# Nanobody recognition of a type III secretion protein

The nanobody covered a helical surface of its target, a type III secretion protein, where exposed leucines lay among polar and charged side chains. All structures and binding outcomes described here were computational estimates, and none was measured.

Target sequence: MQYNDTYPQMMACRQLAMEQNQKLFDQANALSRSAFQLLERPDLDSELFDQYLHLRGKAEALFREAIDHLGVLNEHFPAPSSLHENERSRNVQIAKEVA

Starting nanobody: QVQLQESGGGLVQAGGSLRLSCAASGRPISRYTMGWYRQAPGKEREFVATISRGGSTYYADSVKGRFTISRDNAKNTVYLQMNSLKPEDTAVYYCAASSTNIDEDVSGLEAFYDYWGQGTQVTVSS

Computed backbone of the complex, before any changes:
């Protein structure tokens, strides 16, 4: 018998990495939602707008981290086919909507 | 730049209490949302509690009812009162500050905070 099968181990590592990746996107989306809530306040002023820009910057940075992580993840743990492509495209579209 | 220094950690028996302090310098904490995080060995840092500029508080489920976050803007200090301590509360506790004042669920996210203290060790023995 040859060495241990690495494909099931690779898929388990991919699963854990995808879960971590989704946490990054979830956090970035939460920051983005909270930033937009500042713009909806009836007392919006220059200070609140500066807070919006700050929080939007943090969300953008976290989206970029999530996108970079997704790229590394797919390089090291390639996925089968179309489900992966659909997930990746959806996450990239969400990031563009925030920026 | 605000600088944060935690104190008040130590060794305590299960069921005991400790009060952590986070002294800030450089800027008044009245301008910041303040939070507490903790990290046990081999685990990811986890949210403990947060207090907004206006005094609204939020807690992790694991500490709700046992821990109380408070702020004293005049002393430029944030506190974490920890009661009914359990061995699973053993961790390094970190104080954090964010210049953005939002009362919602994002105040519990690590990425929300801009400034961090160096941490203080809390050890709860059985």
């Amino acid at each position: 018998m040859q060495y241990n099968d690495t494909y099931p181990q690779m898929m388990a590592c991919r699963q854990l990495a995808m879960e971590q990746n989704q946490k990054l996107f979830d956090q970035a989306n939460a920051l983005s939602r909270s930033a937009f809530q500042l713009l909806e306040r009836p007392d919006l002023d220059s200070e609140l707008f500066d807070q919006y820009l700050h929080l939007r910057g943090k969300a953008e940075a976290l989206f970029r981290e999530a996108i970079d992580h997704l790229g590394v993840l797919n390089e090291h743990f390639p996925a089968p086919s179309s489900l992966h492509e659909n997930e990746r495209s959806r996450n990239v579209q969400i990031a563009k909507e925030v920026a | 730049q605000v600088q944060l220094q935690e104190s008040g950690g130590g060794l305590v028996q299960a069921g005991g209490s400790l009060r952590l302090s986070c002294a800030a310098s450089g800027r008044p904490i009245s301008r910041y949302t303040m939070g507490w995080y903790r990290q046990a060995p081999g685990k990811e840092r986890e949210f403990v509690a947060t207090i907004s500029r206006g005094g609204s508080t939020y807690y992790a489920d694991s500490v709700k009812g046992r821990f109380t976050i408070s702020r004293d803007n005049a002393k430029n200090t944030v506190y974490l009162q920890m009661n009914s301590l359990k061995p699973e509360d053993t961790a390094v506790y970190y104080c954090a500050a964010s210049s953005t004042n939002i009362d919602e669920d994002v105040s519990g996210l690590e990425a929300f905070y801009d400034y961090w203290g160096q941490g203080t060790q809390v050890t709860v023995s059985s």

Residues are numbered sequentially along each chain, not by an antibody scheme. At the start, the binder's third variable loop, CDR3, gathered Val106, Leu109 and Phe112 around target Leu31, while its Ala111 and Asp114 held target Lys58. Arg53 in the binder's CDR2 paired with target Glu47, and framework Glu44 with target Lys23. Each step mutated the best design so far, called the reference, and only improvements were carried forward.

Step 1. A111R, in CDR3, was expected to give a weaker binder. The backbone of Ala111 had hydrogen-bonded to target Lys58, whereas the variant could not be placed reliably. A long, positive side chain may have been unwelcome beside that lysine.

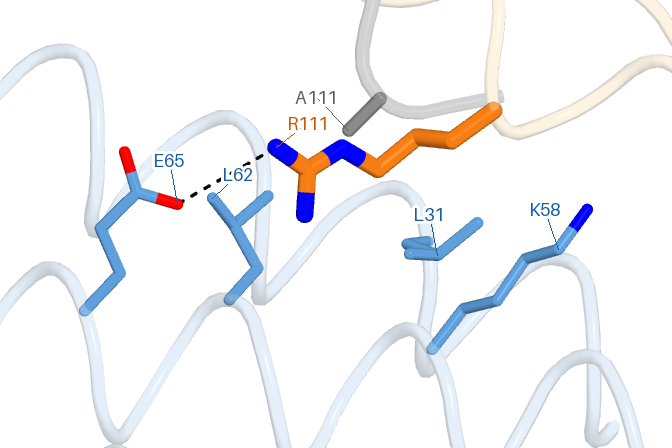
A111R is shown with the old side chain in gray, the new one in orange, and target Leu31, Lys58, Leu62 and Glu65 in blue. In every panel, a dashed line is a polar contact in that particular model; the text counts only contacts that most of the models share.

Step 2. With R53H, A111E and F112Y together, the prediction was a weaker binder. No dependable pose emerged, leaving in doubt the salt bridge to target Glu47, the backbone bond to target Lys58, and the ring's contact with target Leu31 and Leu55. No single mutation could be blamed.

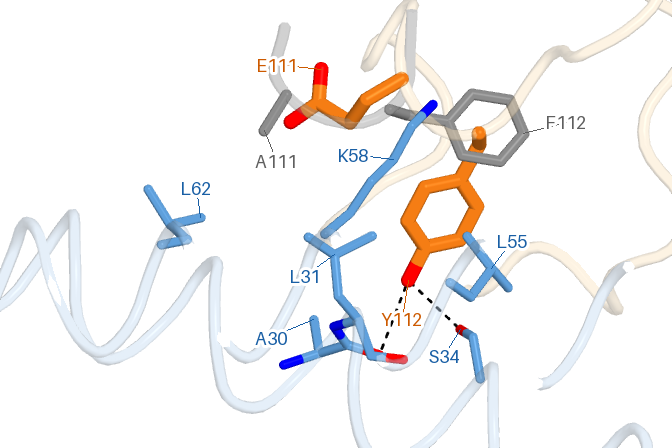
F112Y and A111E appear near target Leu31, Leu55 and Lys58.

Step 3. The pair R53K and T100Q was expected to make a weaker binder. Arg53 had paired with target Glu47, and Thr100 in CDR3 had grazed target Gln51, His54 and Leu55. The variant's placement was uncertain, so keeping a positive charge at 53 did not suffice in this combination.

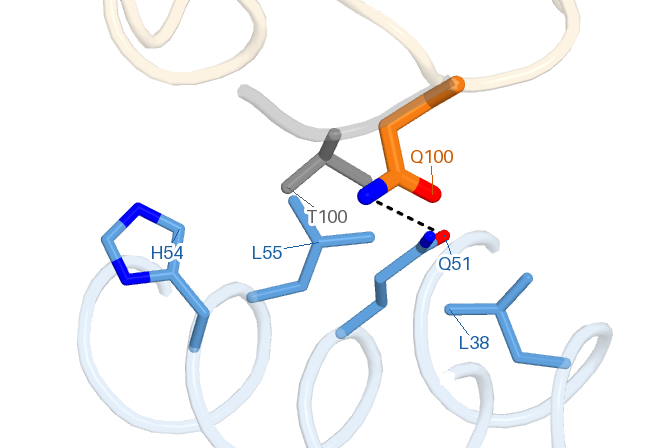
T100Q is drawn with target Leu38, Gln51, His54 and Leu55.

Step 4. S99K and N101D, both in CDR3, produced what was expected to be a stronger binder. The old residues had only brushed the surface. Now Lys99 rested against target His54, probably helped by its longer chain, and Asp101 made a backbone hydrogen bond with target Gln51. Both entered the reference, their contributions unseparated.

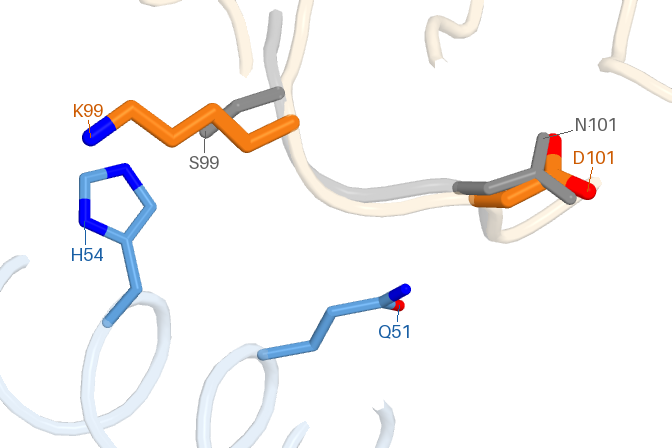
S99K and N101D are shown beside target Gln51 and His54.

Step 5. K99Y with D101T was predicted to yield a weaker binder. Tyr99 still lay against target His54 and also reached target Gln51, while Thr101 kept the backbone bond. These contacts did not explain the decline.

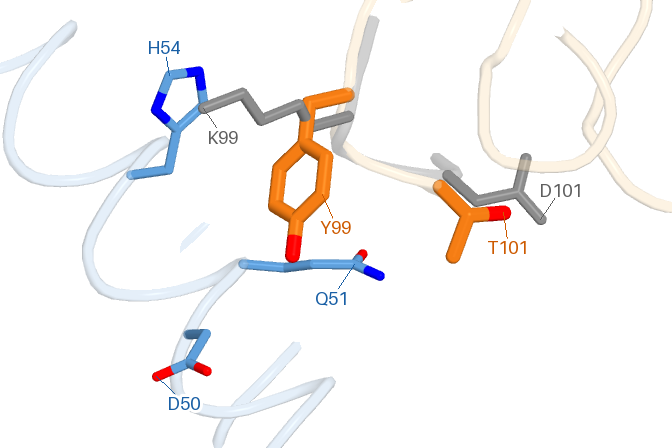
K99Y and D101T appear with target Asp50, Gln51 and His54.

Step 6. V106T alone was expected to give a weaker binder. Valine had nestled against target Ala30, Leu31 and Ser34, which threonine only skimmed. The two are similar in size, so trading a methyl for a hydroxyl probably suited this largely nonpolar patch poorly.

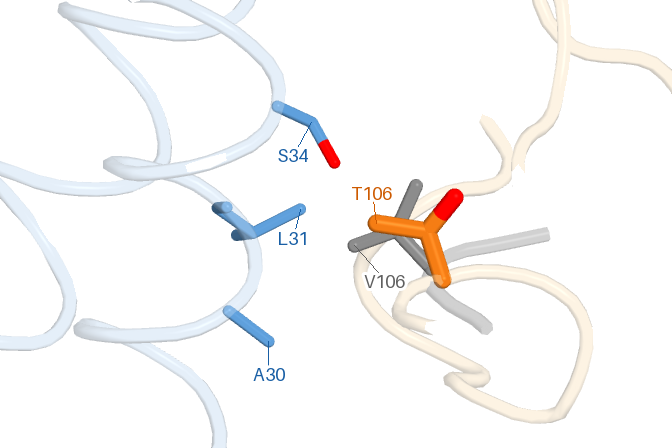
V106T is drawn with target Ala30, Leu31 and Ser34.

Step 7. Combining K99P, I102L and A111V in CDR3 led to a predicted weaker binder. The nanobody shifted, and residue 99 left target His54 for target Leu38, Arg41 and Gln51. Leu102 grazed target Ser34, and Val111 kept its backbone bond while leaning on target Leu31 and Lys58. Binder Arg27 and Arg31 gained salt bridges, but Arg53 lost its own, and binder Val106 and Leu109 came off target Leu31, apparently a poor exchange.

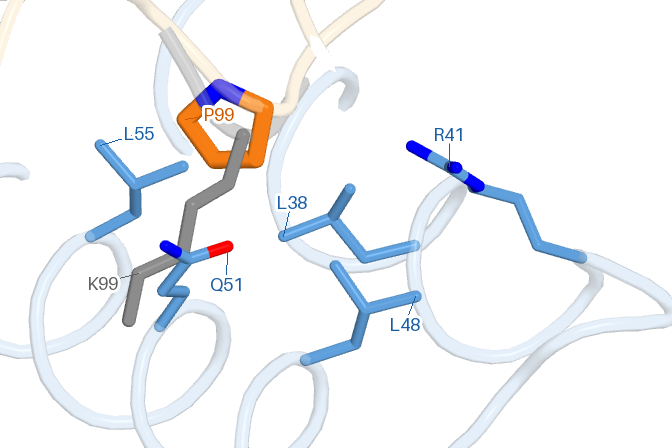
K99P is shown near target Leu38, Arg41 and Gln51, with the old binder laid onto the new pose.

Step 8. The variant carrying R31H, T100S and V106L was expected to be a weaker binder. In CDR1, residue 31 lost its faint contact with target Glu47. Ser100 settled against target Leu55, and Leu106 met the same residues as valine had, so the contacts offered no clear cause.

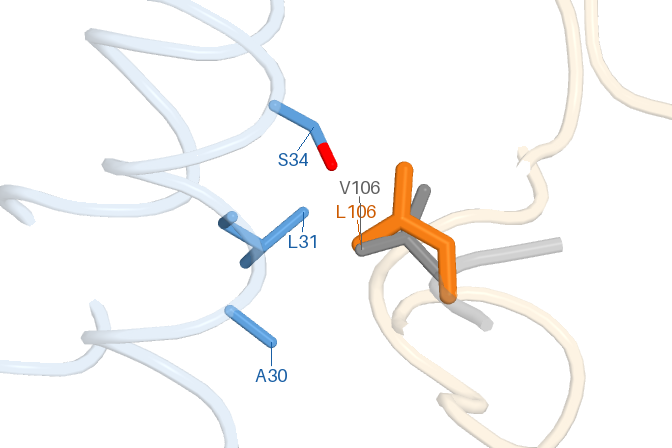
V106L appears beside target Ala30, Leu31 and Ser34.

Step 9. D114K was predicted to make a much weaker binder. Asp114 had lain against target His54, hydrogen-bonded to it and formed a salt bridge with target Lys58. The variant had no reliable pose. Reversing the charge probably turned attraction to that lysine into repulsion.

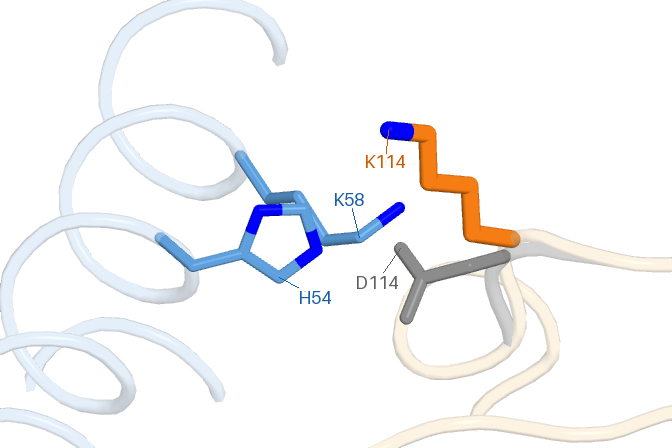
D114K is drawn near target His54 and Lys58, with the variant laid onto the earlier pose.

Step 10. After D105E in CDR3, the nanobody was expected to be a stronger binder. Aspartate had made no steady contact, whereas glutamate rested on target Ala30 and formed a salt bridge with target Arg33. An extra methylene apparently brought the same charge within reach. This variant became the reference.

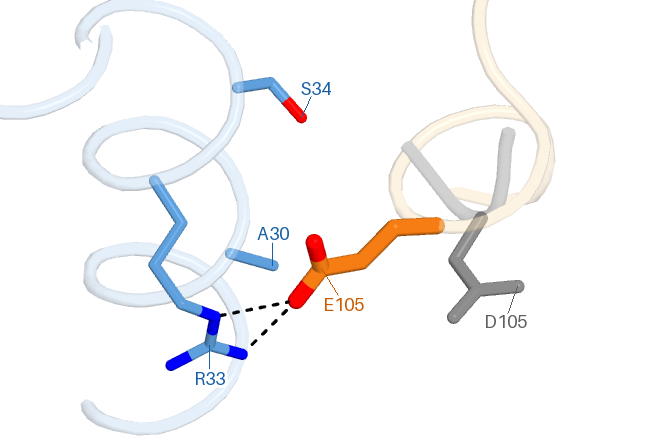
D105E is shown with target Ala30, Arg33 and Ser34.

Step 11. K99L, T100V and E105D together gave a predicted much weaker binder. Val100 stayed on target Leu55, but Asp105 lost the bridge to target Arg33. The pose moved, taking Leu99 from target His54 toward target Arg41 and Leu48. Binder Arg27 and Arg31 formed new salt bridges, while binder Arg53, Asp101 and Asp103 lost their polar links.

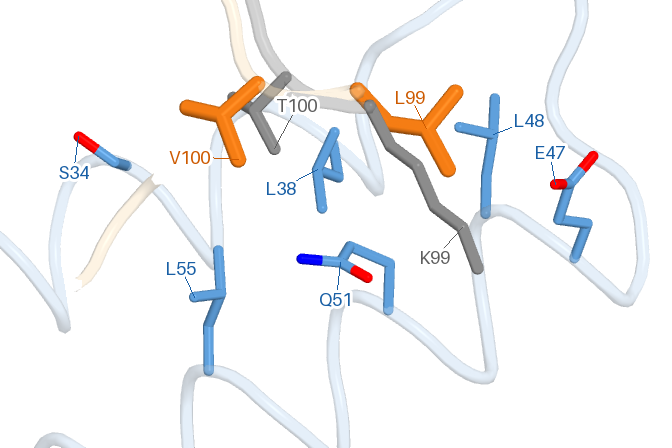
K99L and T100V appear near target Glu47, Leu48, Gln51 and Leu55, with the old binder laid onto the new pose.

Step 12. For T100V with V106T, the expectation was a weaker binder. Residue 100 remained on target Leu55, and residue 106 on target Ala30 and Leu31. The unchanged contacts gave no explanation, although step 6 suggested that the hydroxyl at 106 was costly.

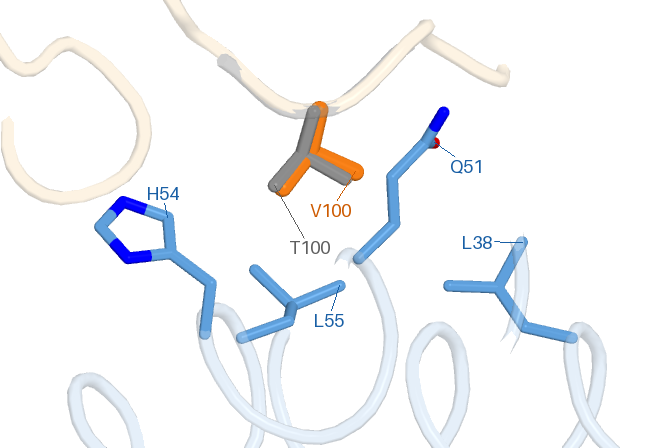
T100V is drawn among target Leu38, Gln51, His54 and Leu55.

Step 13. D103L, E105Y and D114R were expected to make a far weaker binder. These CDR3 acids had bonded to target Ser34, Arg33, and His54 with Lys58, respectively, and without them no pose was trustworthy. The charge reversal at 114 echoed step 9, though all three may have contributed.

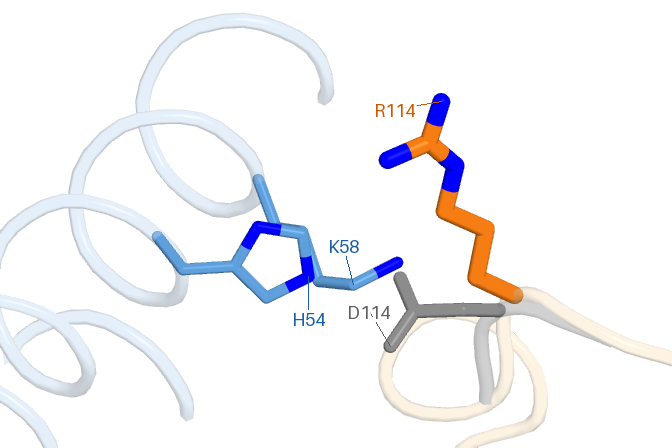
D114R is shown by target His54 and Lys58, with the variant laid onto the earlier pose.

Step 14. With R53Y, L109F and D114E, a much weaker binder was predicted. Leu109 had lain on target Gln27 and Leu31, and the other two positions had supplied salt bridges. The variant could not be placed with confidence. Lost charge, added bulk or an overlong acid could each have mattered.

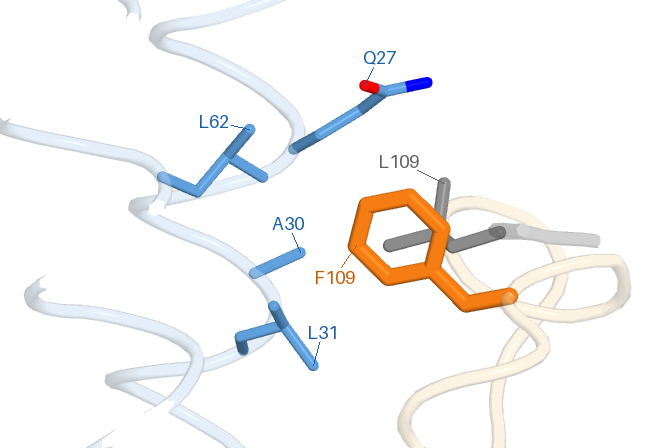
L109F appears with target Gln27, Ala30, Leu31 and Leu62.

Step 15. The combination K99T, D103Y and D114A was expected to be a much weaker binder. In a shifted pose, Thr99 left target His54 for target Arg41, Glu47 and Leu48, and Tyr103 exchanged target Ser34 for target Arg33 and Gln37. Ala114 merely grazed target Gln51. New bridges from binder Arg27 and Arg31 apparently could not offset the lost bonds, including those to target Lys58.

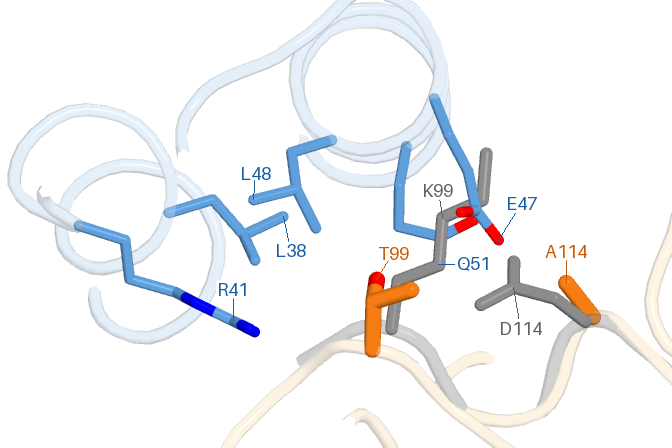
K99T and D114A are drawn near target Arg41, Glu47, Leu48 and Gln51, with the old binder laid onto the new pose.

Step 16. T100V, I102V and S107A, all in CDR3, were predicted to give a stronger binder. Residue 100 extended its contact from target Leu55 to target Gln51 and His54, although binder Val106 slipped off target Ala30. Residues 102 and 107 made no steady contact before or after. Since T100V had also appeared in poorer variants, it could not take sole credit. All three joined the reference.

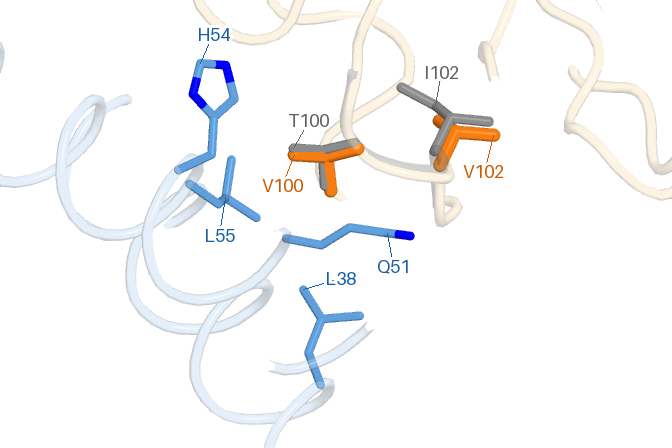
T100V and I102V are shown with target Leu38, Gln51, His54 and Leu55.

Step 17. R53Y, D101G and E105W were expected to produce a far weaker binder. They removed the charges that had paired with target Glu47 and Arg33, and glycine may have loosened the backbone that had bonded to target Gln51. The variant's position remained unresolved.

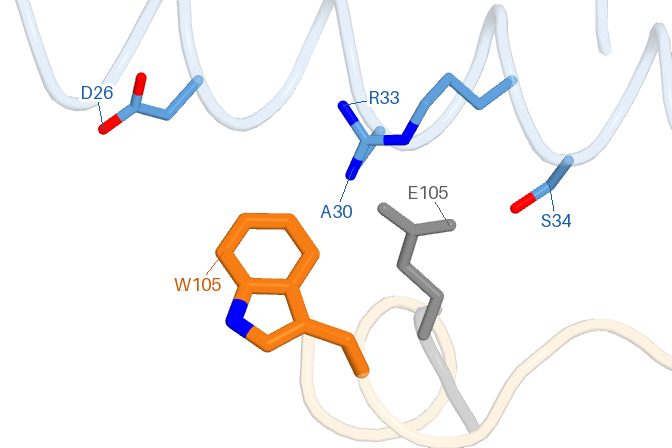
E105W appears beside target Asp26, Ala30, Arg33 and Ser34.

Step 18. V100L with F112L gave a predicted much weaker binder. Leu100 additionally reached target Lys58, while Leu112 kept target Leu31 but lost target Leu55. Binder Lys99 came off target His54, and binder Asp101 and Asp114 lost hydrogen bonds. Crowding at 100, a gap at 112, or both were plausible causes.

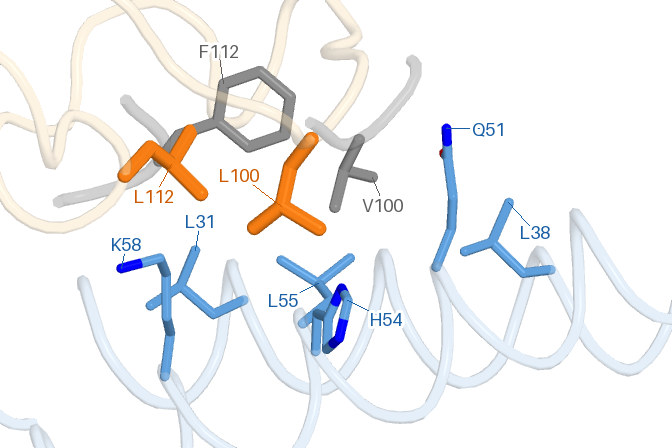
V100L and F112L are drawn with target Leu31, His54, Leu55 and Lys58.

Step 19. With K99L, E105D and A107L, the nanobody was expected to be a weaker binder. Leu99 stayed on target His54, Leu107 made no steady contact, and binder Val106 regained target Ala30 and Ser34. Asp105, however, lost target Ala30 and Arg33, the likeliest cause given step 10.

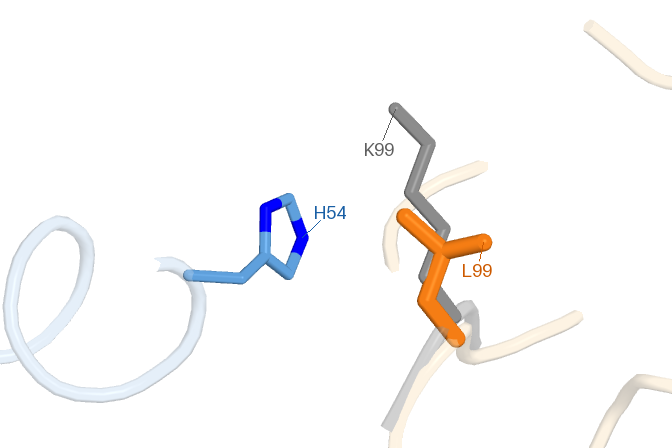
K99L is shown beside target His54.

The best design was that of step 16. It carried S99K, T100V, N101D, I102V, D105E and S107A, had a confidently modelled interface, and was expected to be a much stronger binder than the starting nanobody.

Final nanobody: QVQLQESGGGLVQAGGSLRLSCAASGRPISRYTMGWYRQAPGKEREFVATISRGGSTYYADSVKGRFTISRDNAKNTVYLQMNSLKPEDTAVYYCAASKVDVDEEVAGLEAFYDYWGQGTQVTVSS

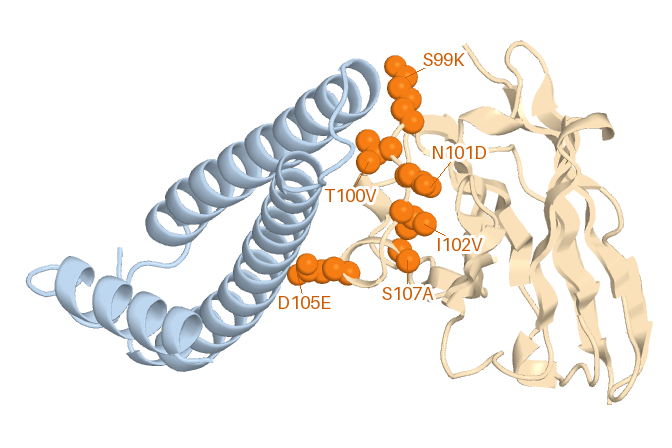
The final complex is shown with the target in pale blue, the binder in pale orange, and side chains that differ from the start as orange spheres.

The predictions favored a nonpolar CDR3 center bordered by well-matched charges. Binder Val106, Leu109 and Phe112 covered target Leu31, while compact Val100 joined Phe112 on target Leu55. Around them, the preferred binder offered Asp114 to target His54 and Lys58, the longer acid Glu105 to target Arg33, and Arg53 to target Glu47. Its Lys99 lay on target His54, its Asp103 bonded to target Ser34, and its Asp101 and small Ala111 supplied backbone hydrogen bonds.

Single mutations argued against a positive residue at 111 or 114, a polar threonine at 106, and a short acid at 105. Combined mutations cautioned, less firmly, against replacing binder Arg53 or Lys99, enlarging Val100 or shrinking Phe112. Whenever new contacts came with a shifted pose, predicted binding was weaker.